# Reading a Binder Interface on a Ferredoxin Subunit, One Swap at a Time

The target is the ferredoxin subunit of a non-heme iron oxygenase from Gammaproteobacteria. The binder covers an edge where a strand running from Gly29 to Lys35 lies near Trp40, flanked by loops holding Leu56, Gln60 to Pro63, Leu65, Asn66 and Pro77 to His79. This surface mixes greasy patches with positive charge from Arg31, Lys32, Lys35, Lys62 and Arg70. The binder is a 94-residue miniprotein that meets it with a loop, a strand and two helices.

Everything below, structures and effects on binding alike, is inferred by computation; none of it is observed in an experiment.

Target sequence: MTSKTPGKKPAEPLGEFTRFCPLADVPAGTRKALKMGDSWVLVINANDRLFAVAGLCSHQAKPLLNGRVRNCRITCPVHGARFDLATGEALDLPATKPIATYDLRVVDGWIEVCL

Starting binder: RRTAREAIEAIDELERLLEEAKEDGDKPFKIRLDELDDDDDGDTLTMTVKDLRELIDHFKDYFERKRGGKEDDDDDDLEFLLAFIKEILKALRQ

Co-folded model of the target and the binder:
Amino acid sequence: MTSKTPGKKPAEPLGEFTRFCPLADVPAGTRKALKMGDSWVLVINANDRLFAVAGLCSHQAKPLLNGRVRNCRITCPVHGARFDLATGEALDLPATKPIATYDLRVVDGWIEVCL
Amino acid sequence: RRTAREAIEAIDELERLLEEAKEDGDKPFKIRLDELDDDDDGDTLTMTVKDLRELIDHFKDYFERKRGGKEDDDDDDLEFLLAFIKEILKALRQ
């Protein structure tokens, strides 16, 4: 037995959070996009709820950045499919593949995102 | 004759304007989205000049892959992308 029991730590460490931008830079009704590594990350402030999602639509990597946001859902401008901002789930056929979502937190006035 | 040609021309103009503004890659740039949407209040997308350059390189890569041929993409895909590029151009010219 190996013997040490690695233990039941508190919830596994999340991936590493990286500073995205100050919270003040994304007031309600706005969004900000950054390329973080190889990923486009779109942070959206919808009615004082913050979401972090892929900035490119899963279909052919077309931009999601300018998609309409309503009711915490974003519409892919190319095909009109809606995605749930909290889960990334596709809500309208023909889209079935979800968009990526990222864990987000606010620490010391900064939005941080875990890719 | 094609939306793809217009998109390439718009990308070339974006590149020219960004070269003129290249002094501060961290400078924030605001793109107003409300003019695309009758039923929404409006929304503002912010990107730095550095990230905007990355986005334009992505568009160029997209069009390079499609340019050699009669891709199967709909003209609607290209028209939407062109509309987004024009929003970016409008913001850069302000």
């Amino acid at each position: 037995m190996t013997s040490k029991t690695p233990g039941k730590k508190p919830a596994e460490p999340l991936g590493e959070f990286t500073r995205f931008c100050p919270l003040a830079d994304v007031p309600a009704g706005t969004r900000k996009a950054l390329k973080m590594g190889d990923s486009w990350v779109l942070v959206i402030n919808a009615n004082d709820r913050l979401f972090a999602v892929a900035g490119l639509c899963s279909h052919q990597a077309k931009p999601l950045l300018n998609g309409r946001v309503r009711n915490c859902r974003i519409t892919c401008p190319v095909h009109g499919a809606r995605f749930d901002l909290a889960t990334g789930e596709a809500l309208d056929l023909p889209a079935t593949k979800p968009i990526a979502t990222y864990d987000l937190r606010v620490v010391d006035g900064w939005i941080e995102v875990c890719l | 004759r094609r939306t793809a040609r217009e998109a390439i021309e718009a990308i070339d103009e974006l590149e020219r304007l960004l070269e003129e503004a290249k002094e501060d890659g961290d400078k924030p740039f605001k793109i107003r989205l409300d003019e695309l949407d009758d039923d929404d209040d409006g929304d503002t997308l912010t990107m730095t000049v550095k990230d905007l350059r990355e986005l334009i390189d992505h568009f160029k890569d997209y069009f390079e892959r499609k340019r050699g041929g009669k891709e199967d993409d709909d003209d609607d895909d290209l028209e939407f992308l062109l509309a987004f590029i024009k929003e970016i151009l409008k913001a850069l010219r302000q």

Each round makes two swaps in the parent, the best design so far. A round becomes the new parent only if it is predicted to improve on the old one.

## 1. Positions 38 and 84

What happens when Asp38→Glu, in a loop, is paired with Phe84→Leu, on helix 3? The pair is expected to reduce affinity, so the parent stays as it is. Binder position 38 has no steady contact with the target before or after. Phe84 packs against target Pro63, Leu65 and Asn66, while Leu84 keeps only Pro63 and Asn66. Binder Leu45 picks up Leu65 instead, but that does not make up the difference. A likely reason is that leucine is smaller than phenylalanine and covers less of this greasy patch.

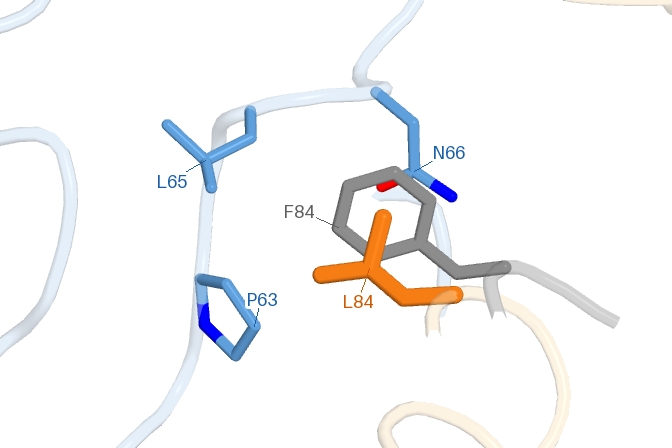
Close-up of Phe84→Leu with target Pro63, Leu65 and Asn66; the old side chain is gray, the new one orange and the target's residues blue. In every panel, a dashed line is a polar contact in that particular model; some don't hold up in repeat predictions, and the text doesn't count them.

## 2. Positions 39 and 55

Can the loop take Asp39→Gly while helix 2 takes Leu55→Ser? Together they are expected to reduce affinity severely, and the parent is kept. Asp39 only grazes target Arg70, but Leu55 is buried against target Trp40 and Leu65. With both swaps in place, the model can no longer settle on how the binder sits, so there are no new contacts to read. Serine is small and polar, which probably suits a greasy pocket poorly, though the round does not separate the two swaps.

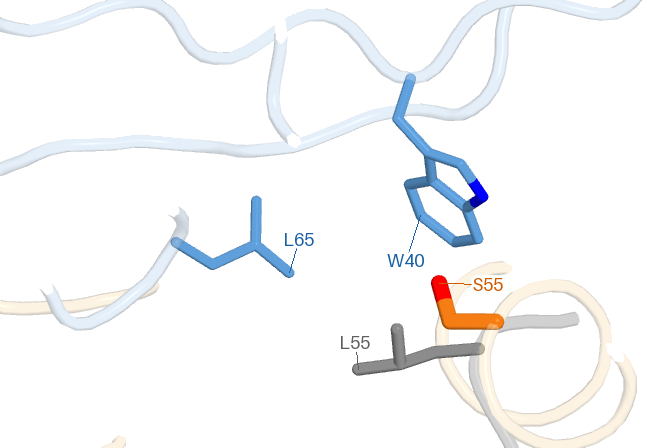
Close-up of Leu55→Ser, laid onto the parent's pose, with target Trp40 and Leu65.

## 3. Positions 48 and 54

How does the interface respond to Thr48→Trp on strand 2 and Glu54→Met on helix 2? Affinity is expected to fall sharply, and neither swap is carried forward. In the parent, Thr48 lightly touches target Leu34, while Glu54 packs on target Lys35 and Trp40 and forms a salt bridge with Lys35. The variant has no reliable placement on the target. Methionine has no charge to offer Lys35, which may contribute, but the bulky Trp48 could matter just as much.

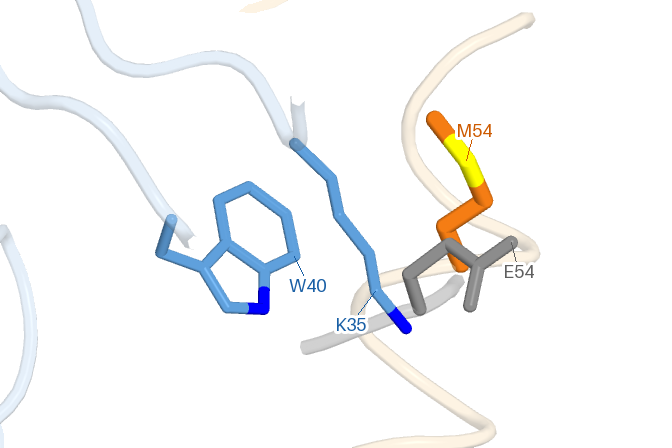
Close-up of Glu54→Met with target Lys35 and Trp40.

## 4. Positions 54 and 62

Does a different greasy residue do better at 54, as Glu54→Val, alongside Tyr62→Ser on the same helix? This pair is also expected to reduce affinity, though less drastically than the last, and the parent remains. Val54 still packs on target Lys35 and Trp40 but has no salt bridge. Tyr62 brushes target Gln60 and Lys62; Ser62 brushes only Ala61. Binder His58 also loses its hydrogen bond to the backbone of Ala61. The missing negative charge opposite Lys35 is a plausible part of the cost.

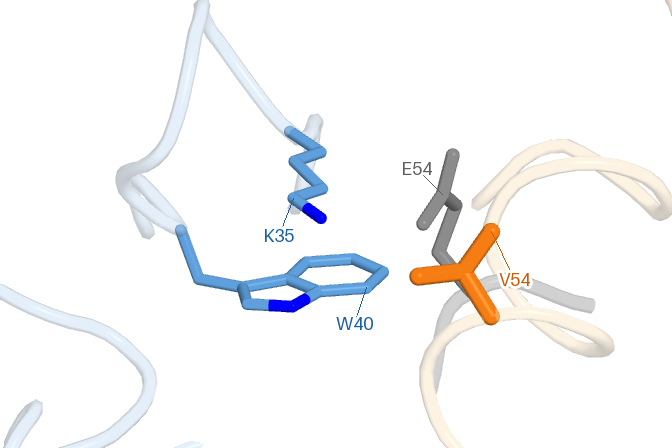
Close-up of Glu54→Val with target Lys35 and Trp40.

## 5. Positions 37 and 62

What if Tyr62→Arg is tried instead, with Asp37→Gln in the loop? The prediction is again reduced affinity, and the parent holds its place. Arg62 hydrogen-bonds to the backbone of target Gln60, and Gln37 now packs on target Arg68. Elsewhere, binder Asp40 loses its salt bridges with target Arg68 and Arg70, and His58 loses its bond to Ala61. Both swaps make the binder more positive, probably a handicap against so basic a surface.

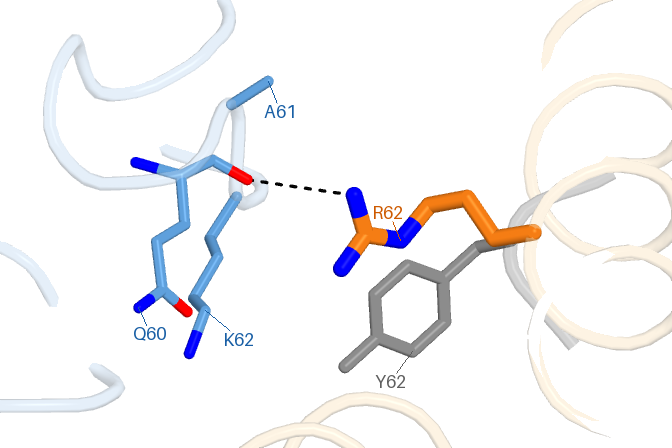
Close-up of Tyr62→Arg with target Gln60, Ala61 and Lys62.

## 6. Positions 46 and 58

Two polar residues now give way to greasy ones: Thr46→Ile on strand 2 and His58→Val on helix 2. Is that a good trade? It is expected to enhance affinity, so both swaps enter the new parent. Thr46 packs on target Lys32 and pairs backbone to backbone with Arg31 and Ala33; Ile46 packs on Thr30 and keeps only the Arg31 pairing. His58 packs on Leu56 and Ala61 and bonds to Ala61's backbone, whereas Val58 packs on Trp40 and Leu56. In the loop, binder Asp37 gains a salt bridge with target Arg70, and Asp41 a hydrogen bond to target Asn47. Greasy Val58 against greasy neighbors is a reasonable explanation, but the two swaps are not tested apart.

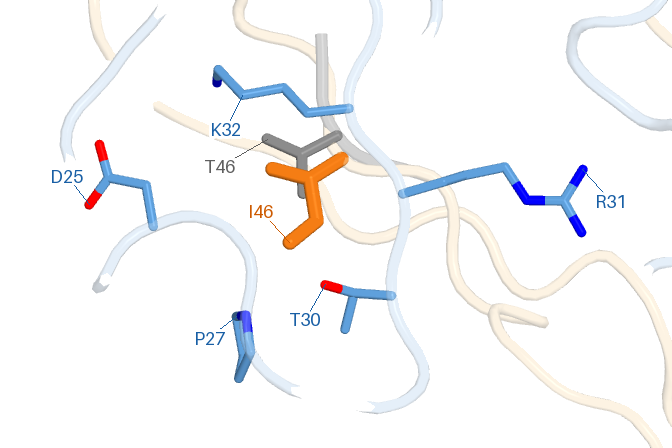
Close-up of Thr46→Ile with target Asp25, Pro27, Thr30, Arg31 and Lys32.

## 7. Positions 61 and 65

Farther along helix 2, do Asp61→Tyr and Arg65→Glu matter? Expected affinity is essentially unchanged, and the parent stays. Tyr61 gains a slight touch on target Ala61, while Glu65 gives up Arg65's slight touch on Gln60. Both sites lie at the fringe of the contact, which fits the flat result.

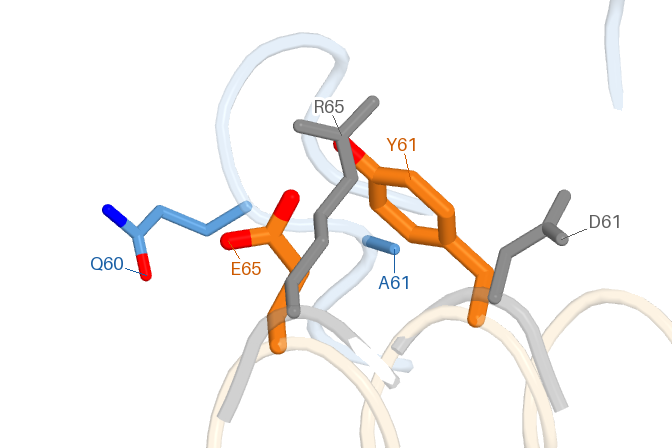
Close-up of Arg65→Glu and Asp61→Tyr with target Gln60 and Ala61.

## 8. Positions 41 and 46

Would the loop accept Asp41→Ser, and the strand Ile46→Asp? The pair is expected to reduce affinity heavily, so Asp41 and Ile46 remain in the parent. Asp41 packs on target Ala46 and Val69, hydrogen-bonds to Asn47 and pairs through its backbone with Val69. Ile46 packs on target Thr30 and pairs with Arg31. In the variant, the binder's position becomes too uncertain to interpret. Aspartate at 46 puts a charge where a greasy side chain has been packing, a likely but unisolated cause.

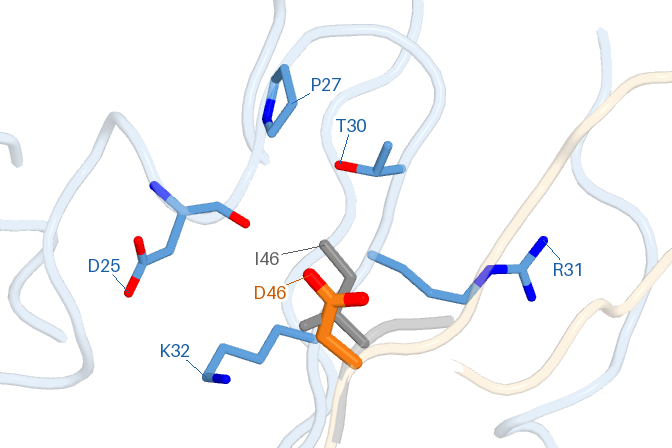
Close-up of Ile46→Asp with target Asp25, Pro27, Thr30, Arg31 and Lys32.

## 9. Positions 40 and 58

What do Asp40→Gly in the loop and Val58→Pro on helix 2 do together? They are expected to reduce affinity, and the parent is unchanged. Asp40 loses its salt bridge with target Arg68, although the backbone of Gly40 now hydrogen-bonds with target Asn47. Val58 packs on Trp40 and Leu56, but Pro58 merely grazes Trp40. Binder Asp51 gains a salt bridge with target Lys32, evidently not enough to compensate. Proline tends to disturb helices, so Val58→Pro is a natural suspect.

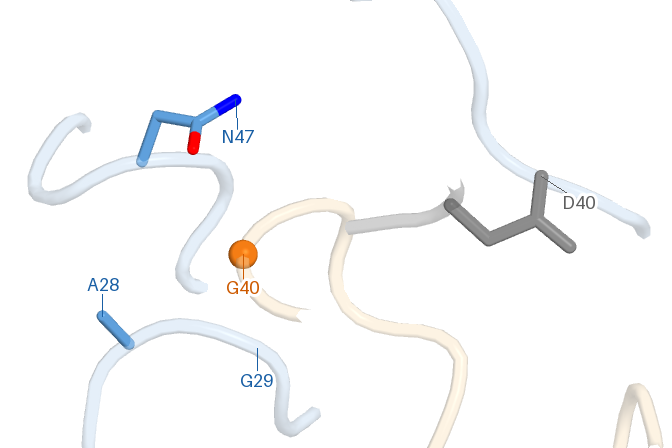
Close-up of Asp40→Gly, with the old binder laid onto the new pose, and target Ala28, Gly29 and Asn47.

## 10. Positions 40 and 80

Is charge alone enough at 40, as Asp40→Glu, when helix 3 also takes Phe80→Arg? Predicted affinity barely moves, and the parent is retained. Glu40 makes no steady contact, so the salt bridge with target Arg68 is gone. Arg80 still packs on target Pro77 but leaves Val78. Binder Asp37 also loses its salt bridge with Arg70, and Asp41 its backbone pairing with Val69, while Asp51 gains a hydrogen bond to Lys35's backbone. On contacts alone one might expect a loss; they do not explain the even result.

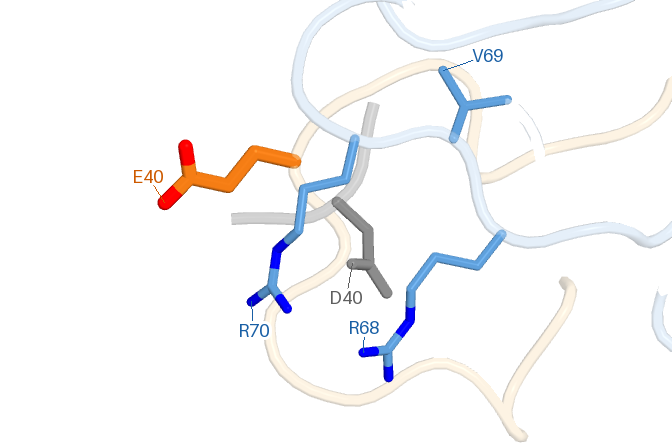
Close-up of Asp40→Glu with target Arg68, Val69 and Arg70.

## 11. Positions 47 and 54

Can an aromatic ring replace a flexible chain, as Met47→Phe on strand 2, while Glu54→Gln removes a charge on helix 2? This round is expected to reduce affinity by a wide margin, and the parent stands. Met47 packs on target Ala33 and Trp40; Phe47 holds no steady contact. Gln54 still packs on Trp40 but loses both its packing and its salt bridge with Lys35. Asp51 gains a salt bridge with Lys32. Gln54 is neutral and cannot replace the salt bridge, though the loss at 47 may weigh as much.

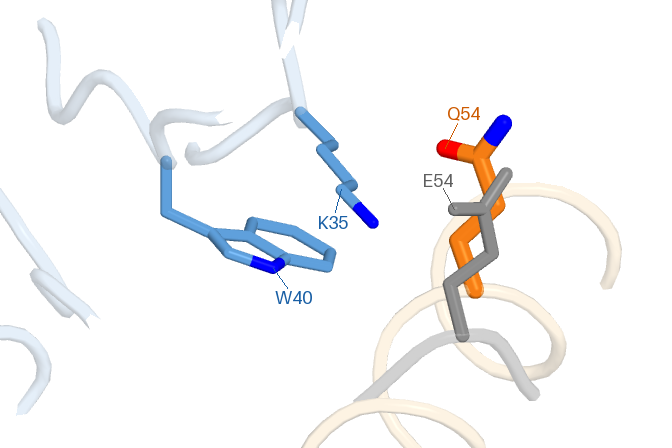
Close-up of Glu54→Gln with target Lys35 and Trp40.

## 12. Positions 51 and 65

Arg65→Glu returns, now beside Asp51→Ala on helix 2. Does the new partner change the outcome? The pair is expected to enhance affinity, and both swaps join the parent. Asp51 packs on target Leu34; Ala51 lightly touches Ala33, Leu34 and Trp40. Position 65 grazes Gln60 either way. Binder Met47 now reaches Leu65 and Phe84 packs on Pro63, while Glu54 loses its salt bridge with Lys35. Small, uncharged alanine probably suits these greasy neighbors better than aspartate. Arg65→Glu made little difference with another partner, which hints that Ala51 matters more, without proving it.

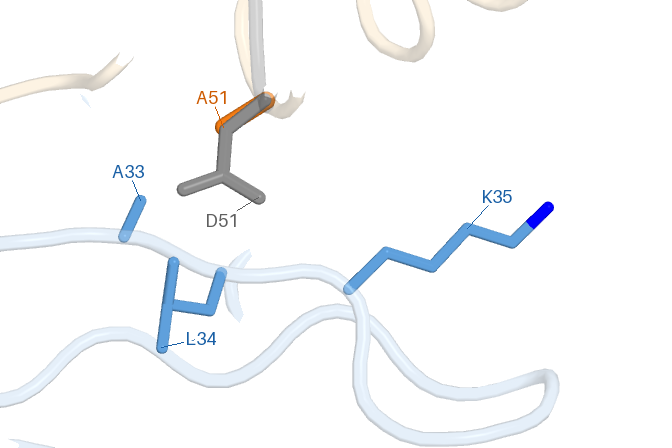
Close-up of Asp51→Ala with target Ala33, Leu34 and Lys35.

## 13. Positions 44 and 66

What follows from Thr44→Arg on strand 2 and Lys66→Ile on helix 2? Affinity is expected to stay about level, so the parent is kept. Arg44 packs on target Thr30 and keeps its backbone pairing with Arg31 but loses the one with Gly29. Lys66 sits near target Lys62, like charge facing like; Ile66 removes that clash without making a steady contact. Binder Tyr62 gains packing on Pro63. One swap adds positive charge and the other removes it, so their effects may offset.

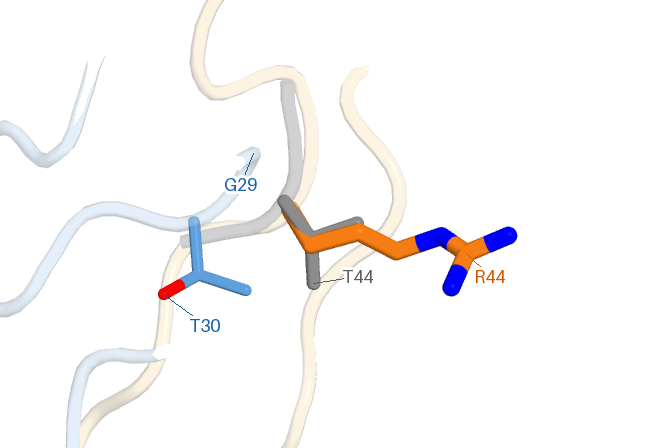
Close-up of Thr44→Arg with target Gly29 and Thr30.

## 14. Positions 38 and 72

Do two loop positions away from the target, Asp38→Glu and Asp72→Pro, have any influence? Predicted affinity holds steady, and the parent does not change. Neither residue has a steady target contact before or after, which agrees with the result.

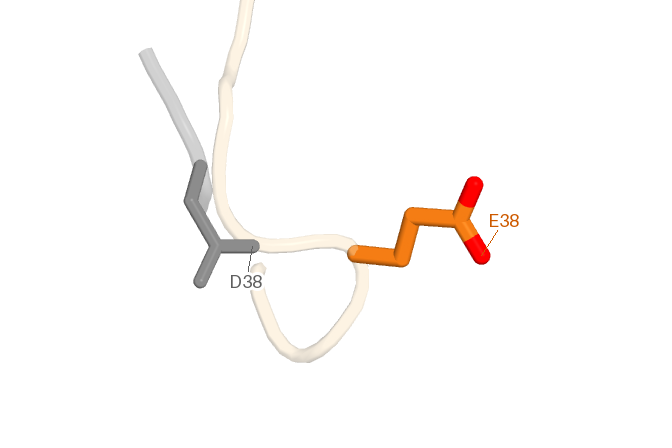
Close-up of Asp38→Glu, with the old binder laid onto the new pose and no target residue close enough to be drawn.

## 15. Positions 38 and 81

With Asp38→Glu again, what does Leu81→Ile on helix 3 add? No real shift in affinity is expected, and the parent carries on. Ile81 just reaches target Pro63, where Leu81 has no steady contact, and binder Lys66 moves away from Lys62. Leucine and isoleucine are equally greasy and alike in size, so a small effect is unsurprising.

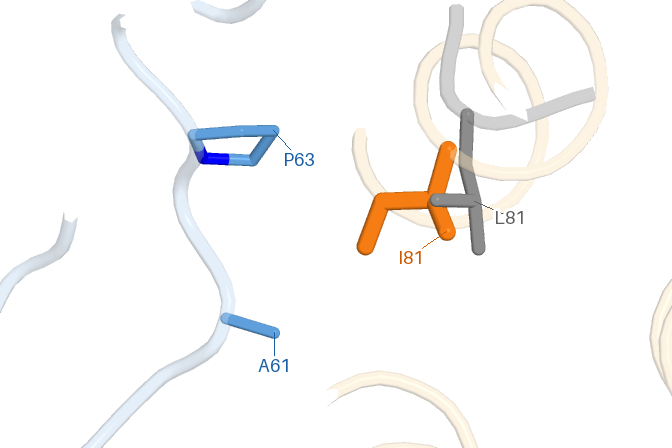
Close-up of Leu81→Ile with target Ala61 and Pro63.

## 16. Positions 45 and 46

How much can shape matter when greasy replaces greasy, as in Leu45→Val and Ile46→Leu on strand 2? The pair is expected to reduce affinity greatly, and the parent keeps its original residues. Val45 still packs on target Arg31. Leu46 keeps Thr30 and the backbone pairing with Arg31 but loses Lys32. Farther off, Met47 loses Ala33 and Phe84 loses Pro63, while Thr44 gains Thr30. These changes point the right way but seem too modest to account for so large a drop.

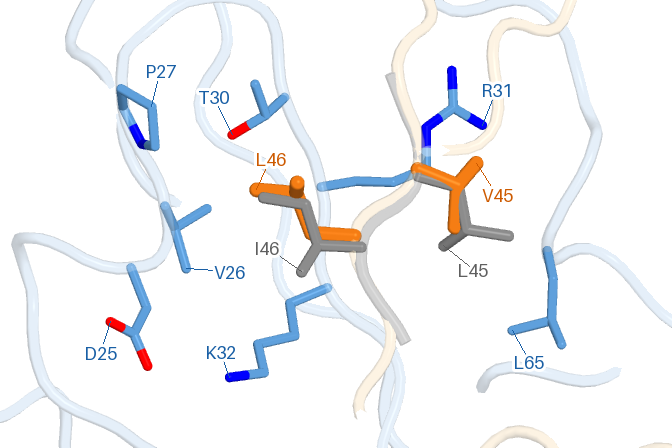
Close-up of Ile46→Leu and Leu45→Val with target residues including Thr30, Arg31, Lys32 and Leu65.

## 17. Positions 41 and 77

Can Asp41→Ile in the loop and Asp77→Tyr on helix 3 replace two acids? They are expected to reduce affinity drastically, and the parent is retained. Asp41 packs on target Val69; Asp77 packs on Val78 and forms a salt bridge with Lys62. The variant yields no dependable arrangement to compare. Losing negative charge beside a basic surface probably hurts, but the share owed to each swap is unknown.

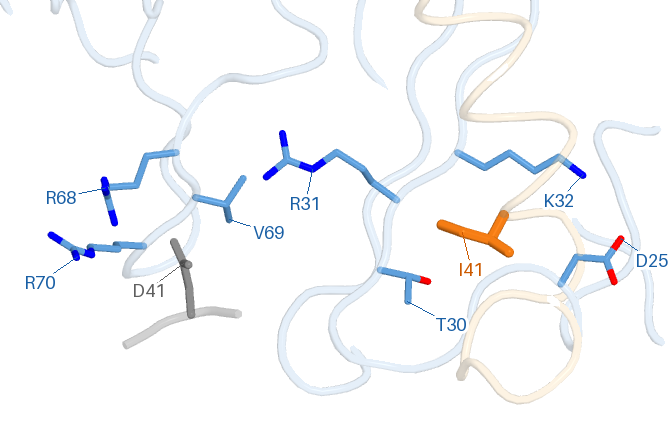
Close-up of Asp41→Ile, laid onto the parent's pose, with target residues including Arg68, Val69 and Arg70.

## 18. Positions 33 and 45

Finally, what if two greasy contacts become basic, with Leu33→Arg in the loop and Leu45→Lys on strand 2? Affinity is expected to drop steeply, so the parent stays. Leu33 packs on target Arg31 and Asn66, and Leu45 on Arg31. Once both are swapped, the model loses its grip on where the binder belongs. New positive charges close to Arg31 would be expected to repel it.

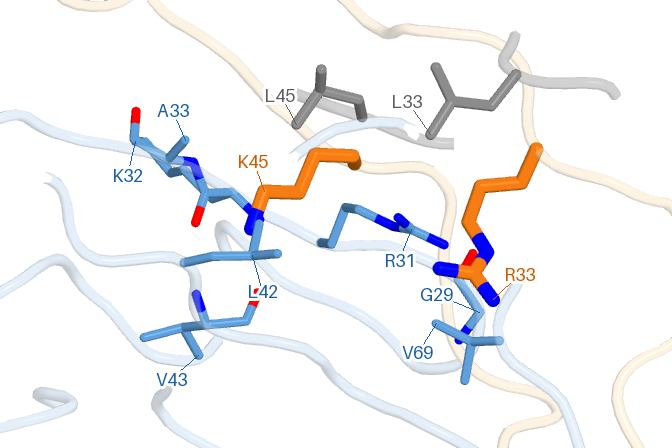
Close-up of Leu45→Lys and Leu33→Arg, laid onto the parent's pose, with target residues including Arg31, Lys32 and Val69.

## The design that remains

The overall best is the parent set in round 12. It carries Thr46→Ile, Asp51→Ala, His58→Val and Arg65→Glu, and is expected to bind more tightly than the starting design.

Final binder: RRTAREAIEAIDELERLLEEAKEDGDKPFKIRLDELDDDDDGDTLIMTVKALRELIDVFKDYFEEKRGGKEDDDDDDLEFLLAFIKEILKALRQ

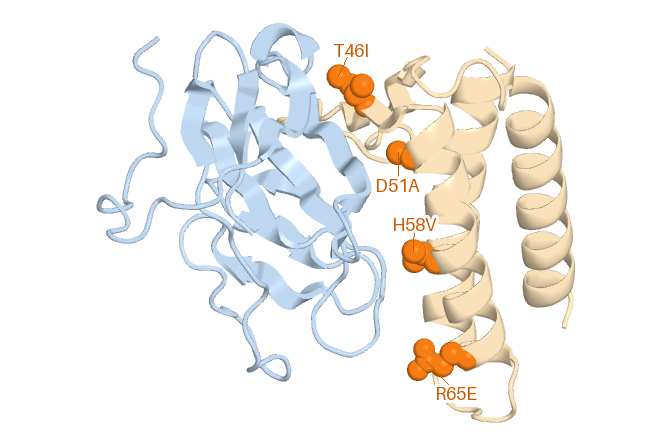
The whole final complex, with the target pale blue, the binder pale orange and the side chains that differ from the start shown as orange spheres.

## What this target wants from a binder

The predictions favor a greasy core. Leu55 and Val58 face target Trp40 with Leu65 or Leu56, Met47 bridges Ala33, Trp40 and Leu65, and Phe84 covers Pro63, Leu65 and Asn66. Serine at 55, proline at 58, phenylalanine at 47 and leucine at 84 all appear in weaker rounds, each with a partner swap. Shape seems to count as well: at 46, isoleucine is favored over threonine, aspartate and leucine, while Leu33 and Leu45 are best left greasy rather than basic.

Around that core, the predictions favor acids facing the target's positive charges. Asp77 pairs with Lys62, and Asp41 appears worth keeping in the loop. Glu54 outlasts methionine, valine and glutamine, yet its salt bridge with Lys35 is absent from the final design, so that bond alone cannot explain its value. Asp40 is less clear, since glutamate there comes with no expected loss. Nor is every acid useful: alanine looks better than aspartate at 51, near Leu34.

Positions 38, 61, 65, 72 and 81 look tolerant of the swaps tried. Tyr62 seems better kept than changed to serine or arginine. The main things to avoid are polar or charged side chains in the greasy core and added positive charge near Arg31. Because swaps came in pairs, these remain leanings to test one at a time.